Substitutions in a minibinder against ribonuclease VapC

The starting design is a 92-residue minibinder that lays two helices against its target, ribonuclease VapC from a Puniceicoccaceae bacterium. All structures and binding effects described here are computed, not measured.

Target sequence: MEDKRVFVDTNILLAATDTDREHHADAKSFLEGSFSGAWRAFACPQIFREYLVVATRPVKNNGLGLSPAEACGNVETFQKLVQTLSEGPSSQEKLAALILRHNLKGKRIHDANLVATMEAHGLRLLKTYNPQDFRPFAQISLLGHSLNQ

Starting design: MSRRKRKKYNAFQEIMADLLIRVAEENDKESKLKVIDLLILLIKQANNDKESIKKAEELKKEVEKAEEGSEELKRIREALIEEIRKFDKEVQ

Modelled complex:
Amino acid sequence: MEDKRVFVDTNILLAATDTDREHHADAKSFLEGSFSGAWRAFACPQIFREYLVVATRPVKNNGLGLSPAEACGNVETFQKLVQTLSEGPSSQEKLAALILRHNLKGKRIHDANLVATMEAHGLRLLKTYNPQDFRPFAQISLLGHSLNQ
Amino acid sequence: MSRRKRKKYNAFQEIMADLLIRVAEENDKESKLKVIDLLILLIKQANNDKESIKKAEELKKEVEKAEEGSEELKRIREALIEEIRKFDKEVQ
């Protein structure tokens, strides 16, 4: 039996904690499945920092309007549902290789760091609602709205 | 004039009781420990009910001492499910 190991993008966490988002039910079901053991979900410190930034942003600025206490509490909950991967020397080395291979600049390097972290930990599956952001990275497979099971 | 009530909860917290119960019903200690840890976190976030937190912490210690497959784990499972249902009722 294959063990599904899936890295989650920040927009999964945002959708899971916002009942008004289009993908709320899908995101919530996915994280619940990770807790129950149907699959294994992963994130890293970059994802949690990105969540905190958007979650505390005013709703009028496309955030969730959460207080710092609420946003931090949600990250604590996520950390009970997913496993946190380290961003260590191996991911830094792989990030440099991706930057050179794809001639990456600016904010695109943040997405490459997620891929580098996945590679450092042997992960191939990324769940995201914005697959276009990761299209250049052929070494990963992208999961969208629902799990293909 | 009506005051604005508490904003909606993190929806994830409000509807987790069935998930917690389903995982707590597994026979192993690891499942019960992670259910207890998540339950304590959710209680603290929702209402910080000290009595419920203390009871959950006591259950955690009992799980840590119990042997896999024991009758004690079966008793702990039922007590844990009772605490989950109580929490669920309180946050409704």

Binder L19, L20, V23, K34, V35 and L38 surround target F35. Binder F12, L41 and Q45 meet the target helix bearing T77, while binder K8 forms a salt bridge with target D20. Each design modifies the best so far, called the reference. Substitutions always name binder residues.

1. The first design combines N10K, A11W and V23L. N10 hydrogen-bonds to target N74, A11 rests on target T19, and V23 touches target F35 and S36. Predicted binding is diminished. The pose shifts, K10 and W11 find no steady partner, and L23 keeps only target F35. The larger side chains may not fit the original seating.

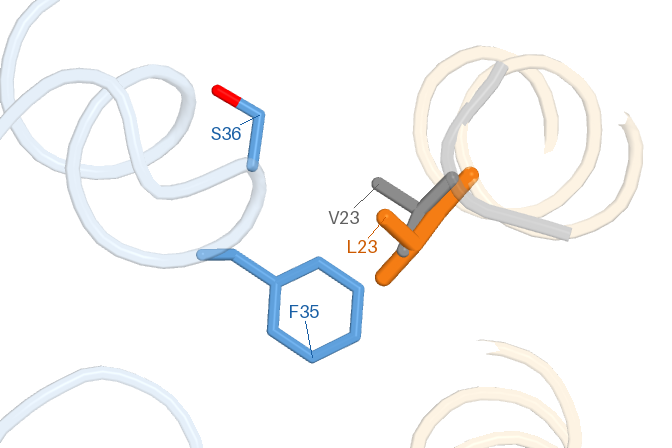
V23L beside target F35 and S36, with the old side chain gray, the new one orange and target residues blue. Only one of the repeated predictions is pictured each time, with dashes for its possible hydrogen bonds; the text goes by what most predictions agree on, which may be fewer bonds.

2. F12P and L19A replace a ring lying on target T77 and L81 and a leucine against target E32 and F35. This variant is predicted to be a much weaker binder. P12 reaches only target N74, and A19 only target E32. Both give up hydrophobic surface, and proline probably strains the helix.

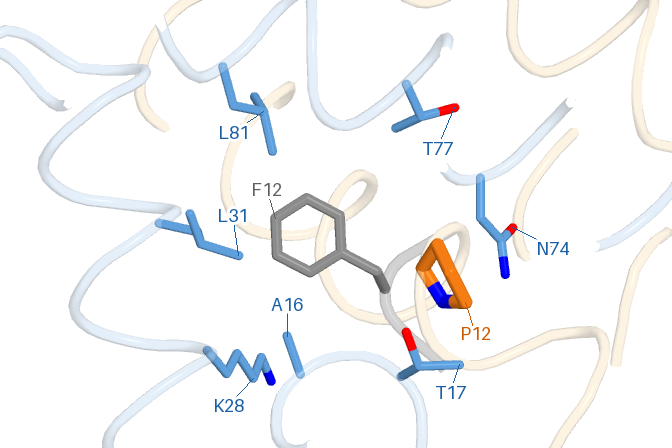
F12P with target N74, T77 and L81.

3. Next come K7E, L19E, K34Y and L38E. K7 has no steady contact, the other three touch target F35, and K34 also hydrogen-bonds to its backbone. Of the two designs, the reference is by far the better predicted binder. The variant cannot be placed reliably, plausibly because carboxylates make poor neighbors for an aromatic ring and target E32.

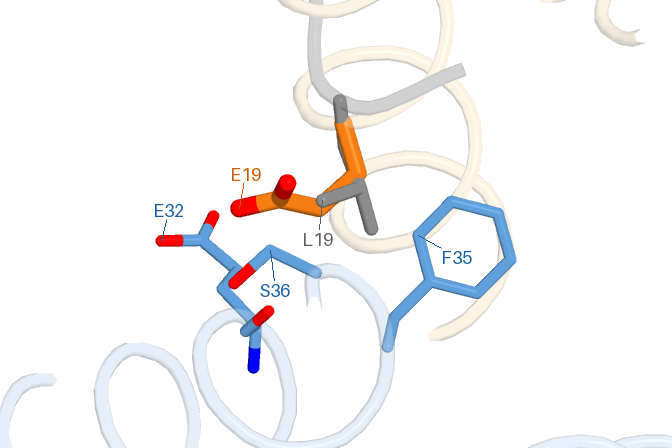
L19E with target E32, F35 and S36.

4. Here I15Q, K34T and Q45S are examined. I15 lies against target K28, K34 holds target F35, and Q45 hydrogen-bonds to target G73 and T77. Predicted binding falls sharply, and no dependable pose emerges. The shorter residues at 34 and 45 may be unable to reach those partners.

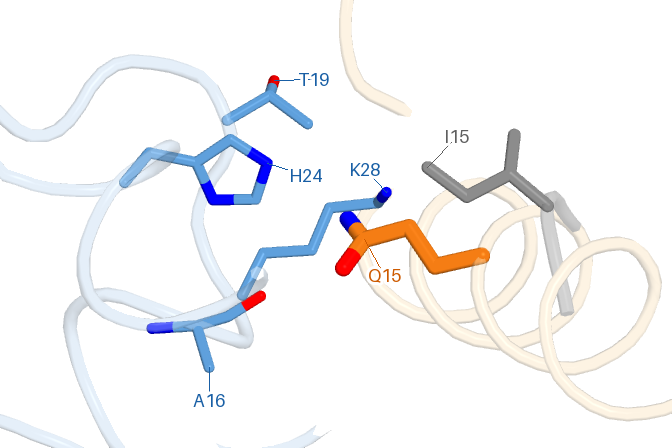
I15Q with target T19, H24 and K28.

5. I15L, M16I, L20Y and L38V alter contacts with target K28 (I15), L81 (M16, marginally), F35 (L20 and L38) and K80 (L38). The result is a far weaker binder in the prediction, with an uncertain placement. The substitutions are largely hydrophobic, so shape may be the problem.

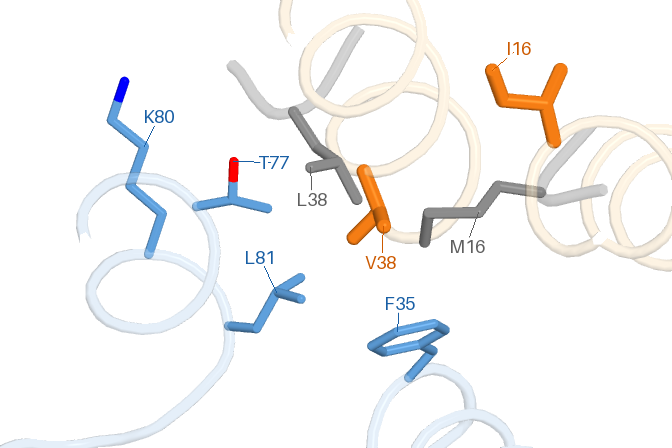
L38V and M16I with target F35, T77, K80 and L81.

6. L19I changes the leucine on target E32 and F35, and D28S a loop residue without steady contact. The variant is much the better predicted binder and becomes the reference. I19 keeps the same partners and S28 stays free, but the pose shifts. Binder K8 gains target V59 and a salt bridge to target D18, while F12 loses target L81 and L41 loses target T77. The reseating may explain the gain, though neither substitution is tested alone.

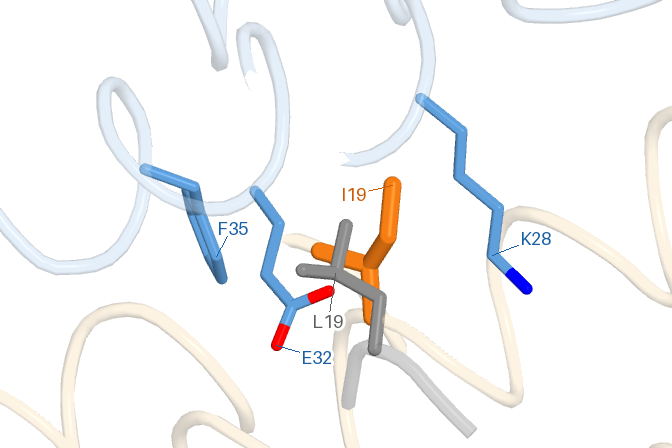
L19I with target K28, E32 and F35, the old binder superimposed on the new pose.

7. This design carries K5G, A11Q, S31N and Q45N. In the reference, only Q45 has steady partners, target G73 and T77. Predicted binding is enhanced, and all four are carried forward. Q11 hydrogen-bonds to target T19, N31 to the backbone of target S36, and N45 to target E76, while G5 grazes the target loop around L64. Binder I19 trades target F35 for K28. Amides pairing with polar groups at the rim probably help.

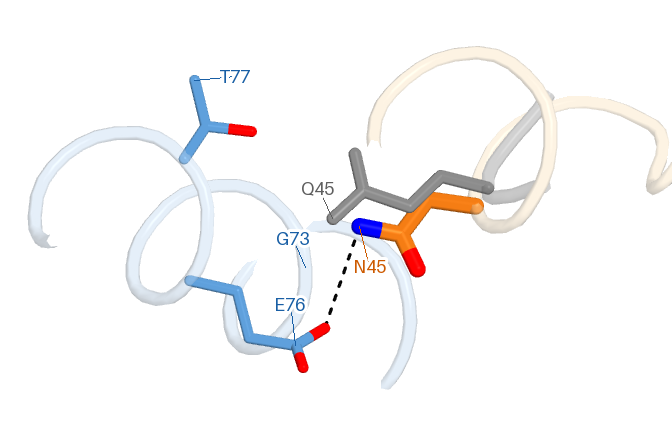
Q45N with target G73, E76 and T77.

8. N10L, Q13L and L20A follow. N10 now lacks a steady partner, Q13 brushes target N74, and L20 touches target F35. The variant is predicted to bind more strongly and becomes the reference. None of the new residues makes steady contact, but binder L38 moves from target T77 to L81, and L41 regains target T77. The benefit may be indirect, perhaps because leucine and alanine favor helices.

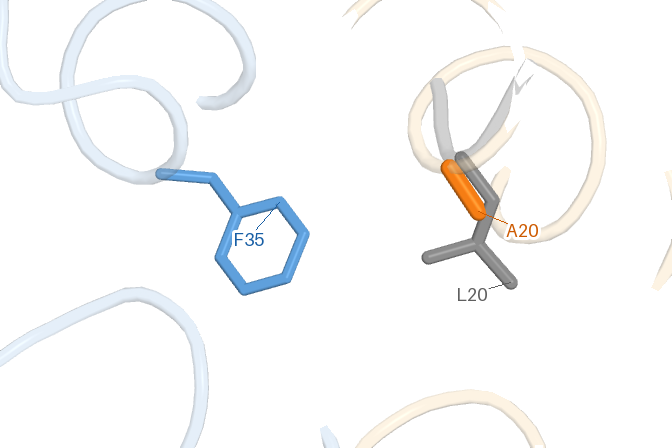
L20A beside target F35.

9. F12M, I19R, V23I and L38I are made together. F12 sits among target T17, N74, T77 and F78, I19 meets target K28 and E32, and V23 and L38 flank target F35. The prediction strongly prefers the reference and finds no convincing pose for the variant. Losing the ring or placing arginine near target K28 could each contribute.

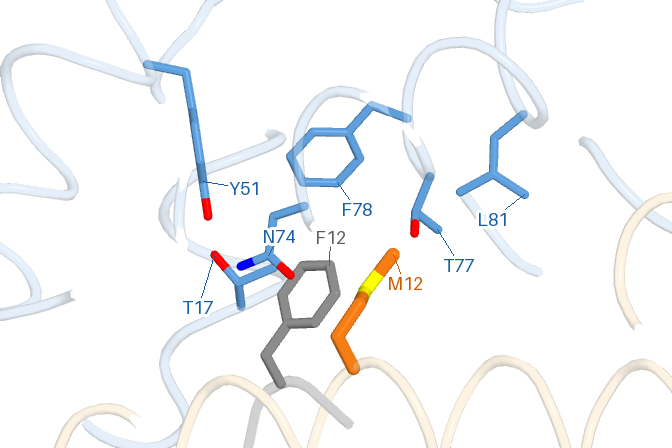
F12M with target T17, N74, T77 and F78.

10. Here R4A and R6H are examined. R4 touches target V59, and R6 has no steady partner. Predicted binding is essentially unaffected, so the reference stays. A4 still meets target V59 and H6 remains free, suggesting that neither arginine's charge matters much.

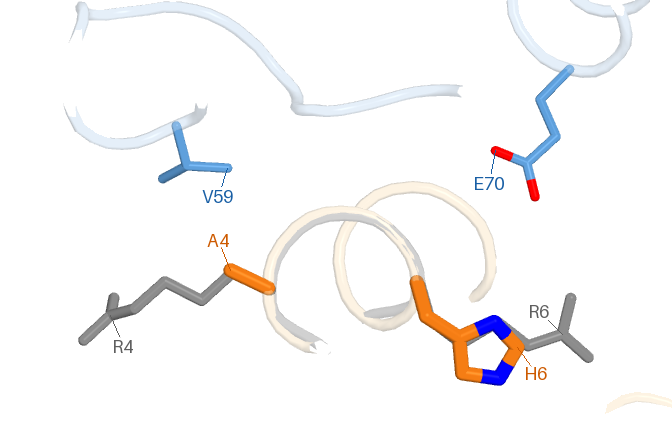
R4A and R6H with target V59 and E70.

11. K34M, V35L and L41M change two neighbors of target F35 and a leucine spanning target E76, T77 and K80. The variant is expected to bind far more weakly. M34 and L35 still touch target F35, but the hydrogen bond to its backbone disappears, as methionine cannot replace lysine's amine. M41 loses target T77, N31 releases target S36, and L38 leaves target L81. These losses along the second helix probably add up.

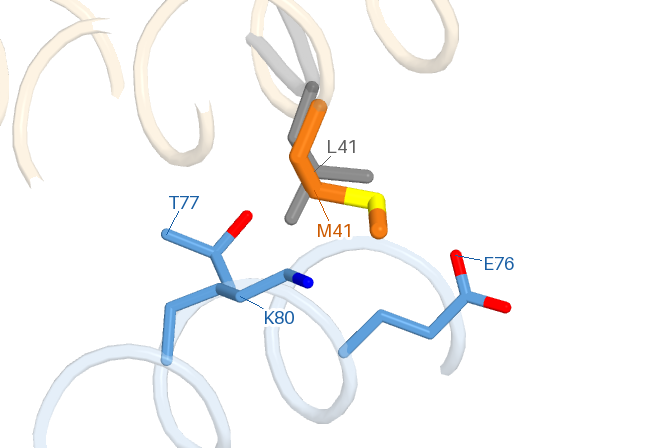
L41M with target E76, T77 and K80.

12. S2H, F12H and V35I replace a serine grazing target G65, the ring beside target F78, and a valine on target F35. The reference is the better predicted binder. H2 is free, I35 keeps its partner, and H12 hydrogen-bonds to target T17, N74 and T77. Elsewhere contacts shuffle, with N45 losing target E76. The new bonds may not repay the cost of burying a polar ring.

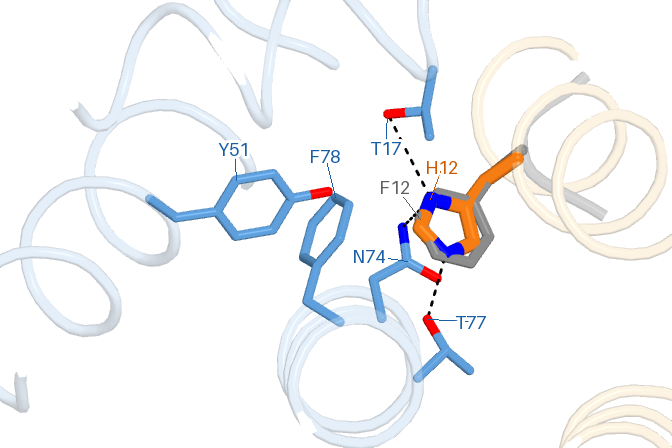
F12H with target T17, N74, T77 and F78.

13. Here the substitutions are R6M, R22N, V35S and L38I. R6 is free, R22 forms a salt bridge with target E32 near the like-charged K28, and V35 and L38 touch target F35. Predicted binding declines. M6 stays free and I38 keeps leucine's partners, but N22 offers target E32 a neutral hydrogen bond, and S35 only skims target F35. Lost charge pairing and hydrophobic cover are plausible causes.

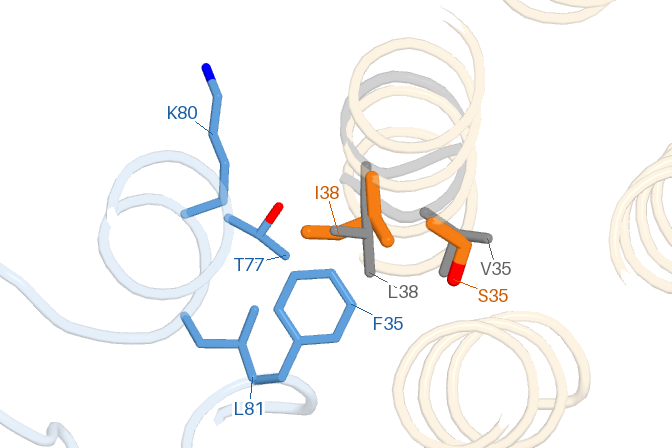
L38I and V35S with target F35, K80 and L81.

14. K8F, I15T and E26K replace the lysine paired with target D18 and D20, an isoleucine on target T17, H24 and K28, and a glutamate brushing target S36. The variant is predicted to bind about equally well and is not retained. F8 keeps lysine's packing without its salt bridges, T15 loses target T17, and K26 settles on target S36. New salt bridges, from binder R6 to target E70 and binder K7 to target D20, may compensate.

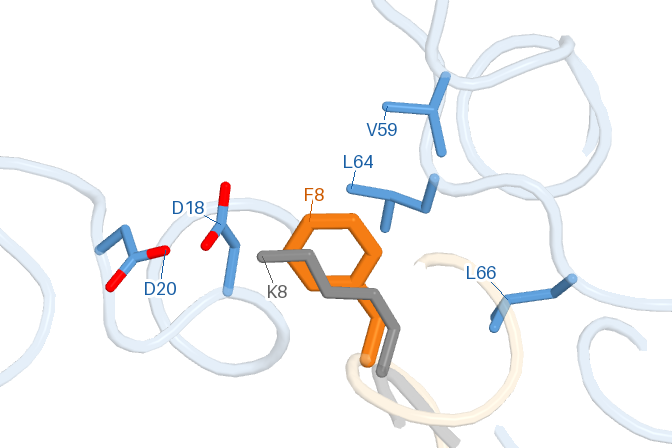
K8F with target D18, D20, V59 and L64.

15. R4Q and I19V alter residues touching target V59 and target K28 and E32, respectively. Neither design is clearly the better predicted binder, so the reference stands. Both new residues keep those contacts. Valine shares isoleucine's branching next to the backbone, which may suffice here.

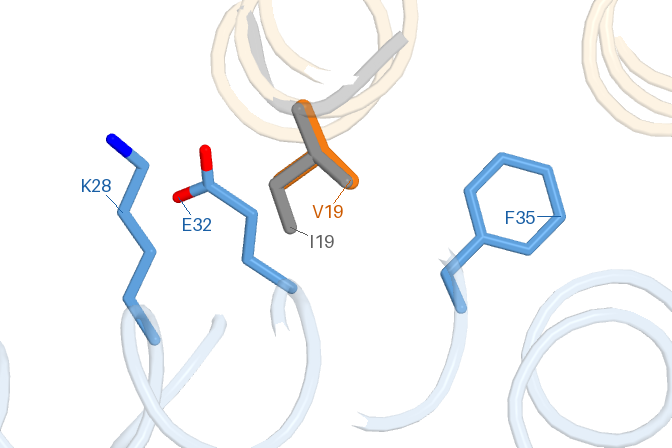
I19V with target K28, E32 and F35.

16. I15F, V23P and L38V change residues against target T17, H24 and K28 (I15), F35 and S36 (V23), and F35, K80 and L81 (L38). Predicted binding is reduced. F15 keeps only target K28, and P23 and V38 only target F35. Despite some gains elsewhere, Q11 loses its bond to the target T19 backbone. A bulky ring and a proline may unsettle the first helix, while valine seems too short at 38.

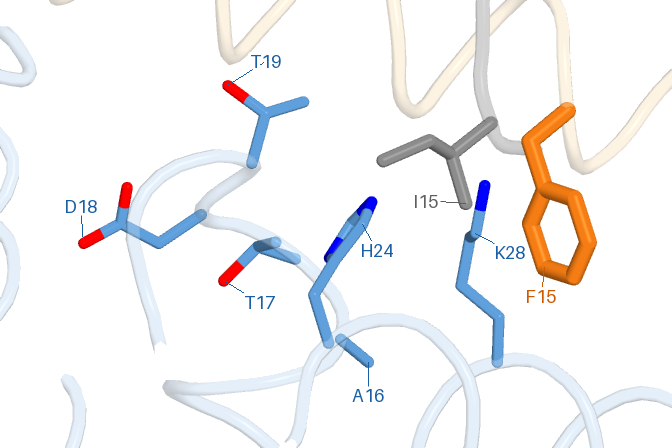
I15F with target T17, T19, H24 and K28.

17. R4A and L38Y replace the arginine on target V59 and the leucine between target F35, K80 and L81. The variant is a weaker predicted binder. A4 keeps its contact and Y38 adds target T77, but binder M16 loses target L81 and L41 loses target T77. Since R4A was tolerated in design 10, tyrosine crowding its neighbors is the likelier cause.

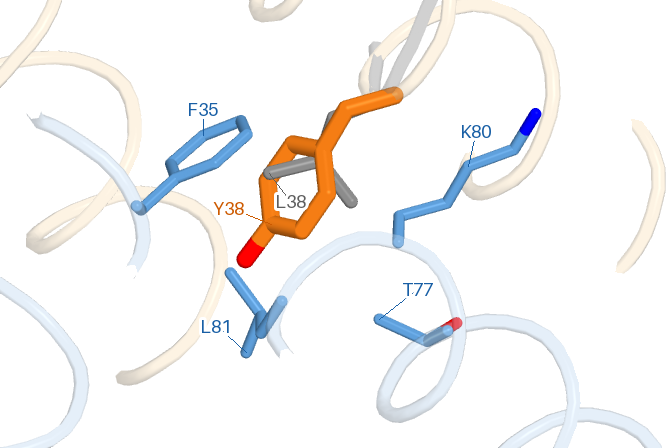
L38Y with target F35, T77, K80 and L81.

The best overall is design 8, with a confidently modelled interface and far better predicted binding than the start. It carries K5G, N10L, A11Q, Q13L, L19I, L20A, D28S, S31N and Q45N.

Final design: MSRRGRKKYLQFLEIMADIAIRVAEENSKENKLKVIDLLILLIKNANNDKESIKKAEELKKEVEKAEEGSEELKRIREALIEEIRKFDKEVQ

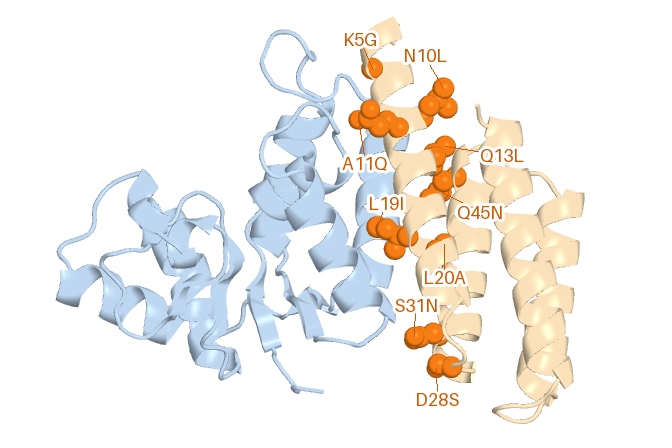
The final complex, with the target pale blue, the binder pale orange and side chains that differ from the start as orange spheres.

The predictions favor a closely fitted hydrophobic center. Binder V23, V35 and L38 enclose target F35, K34 bonds to its backbone, and F12 and L41 cover the target helix around T77. Every design altering one of these fares worse, although always with other substitutions present. Position 19 suits isoleucine or valine, and position 15 isoleucine or possibly threonine.

At the rim, the predictions favor amides at binder 11, 31 and 45, facing target T19, S36 and E76, and arginine at 22, facing target E32. Binder positions 4 and 6 appear permissive, and 8 can accept lysine or, with accompanying changes, phenylalanine. They disfavor proline in the first helix, charge at 19, polar replacements at 12 or 35, and aromatic bulk at 15 or 38.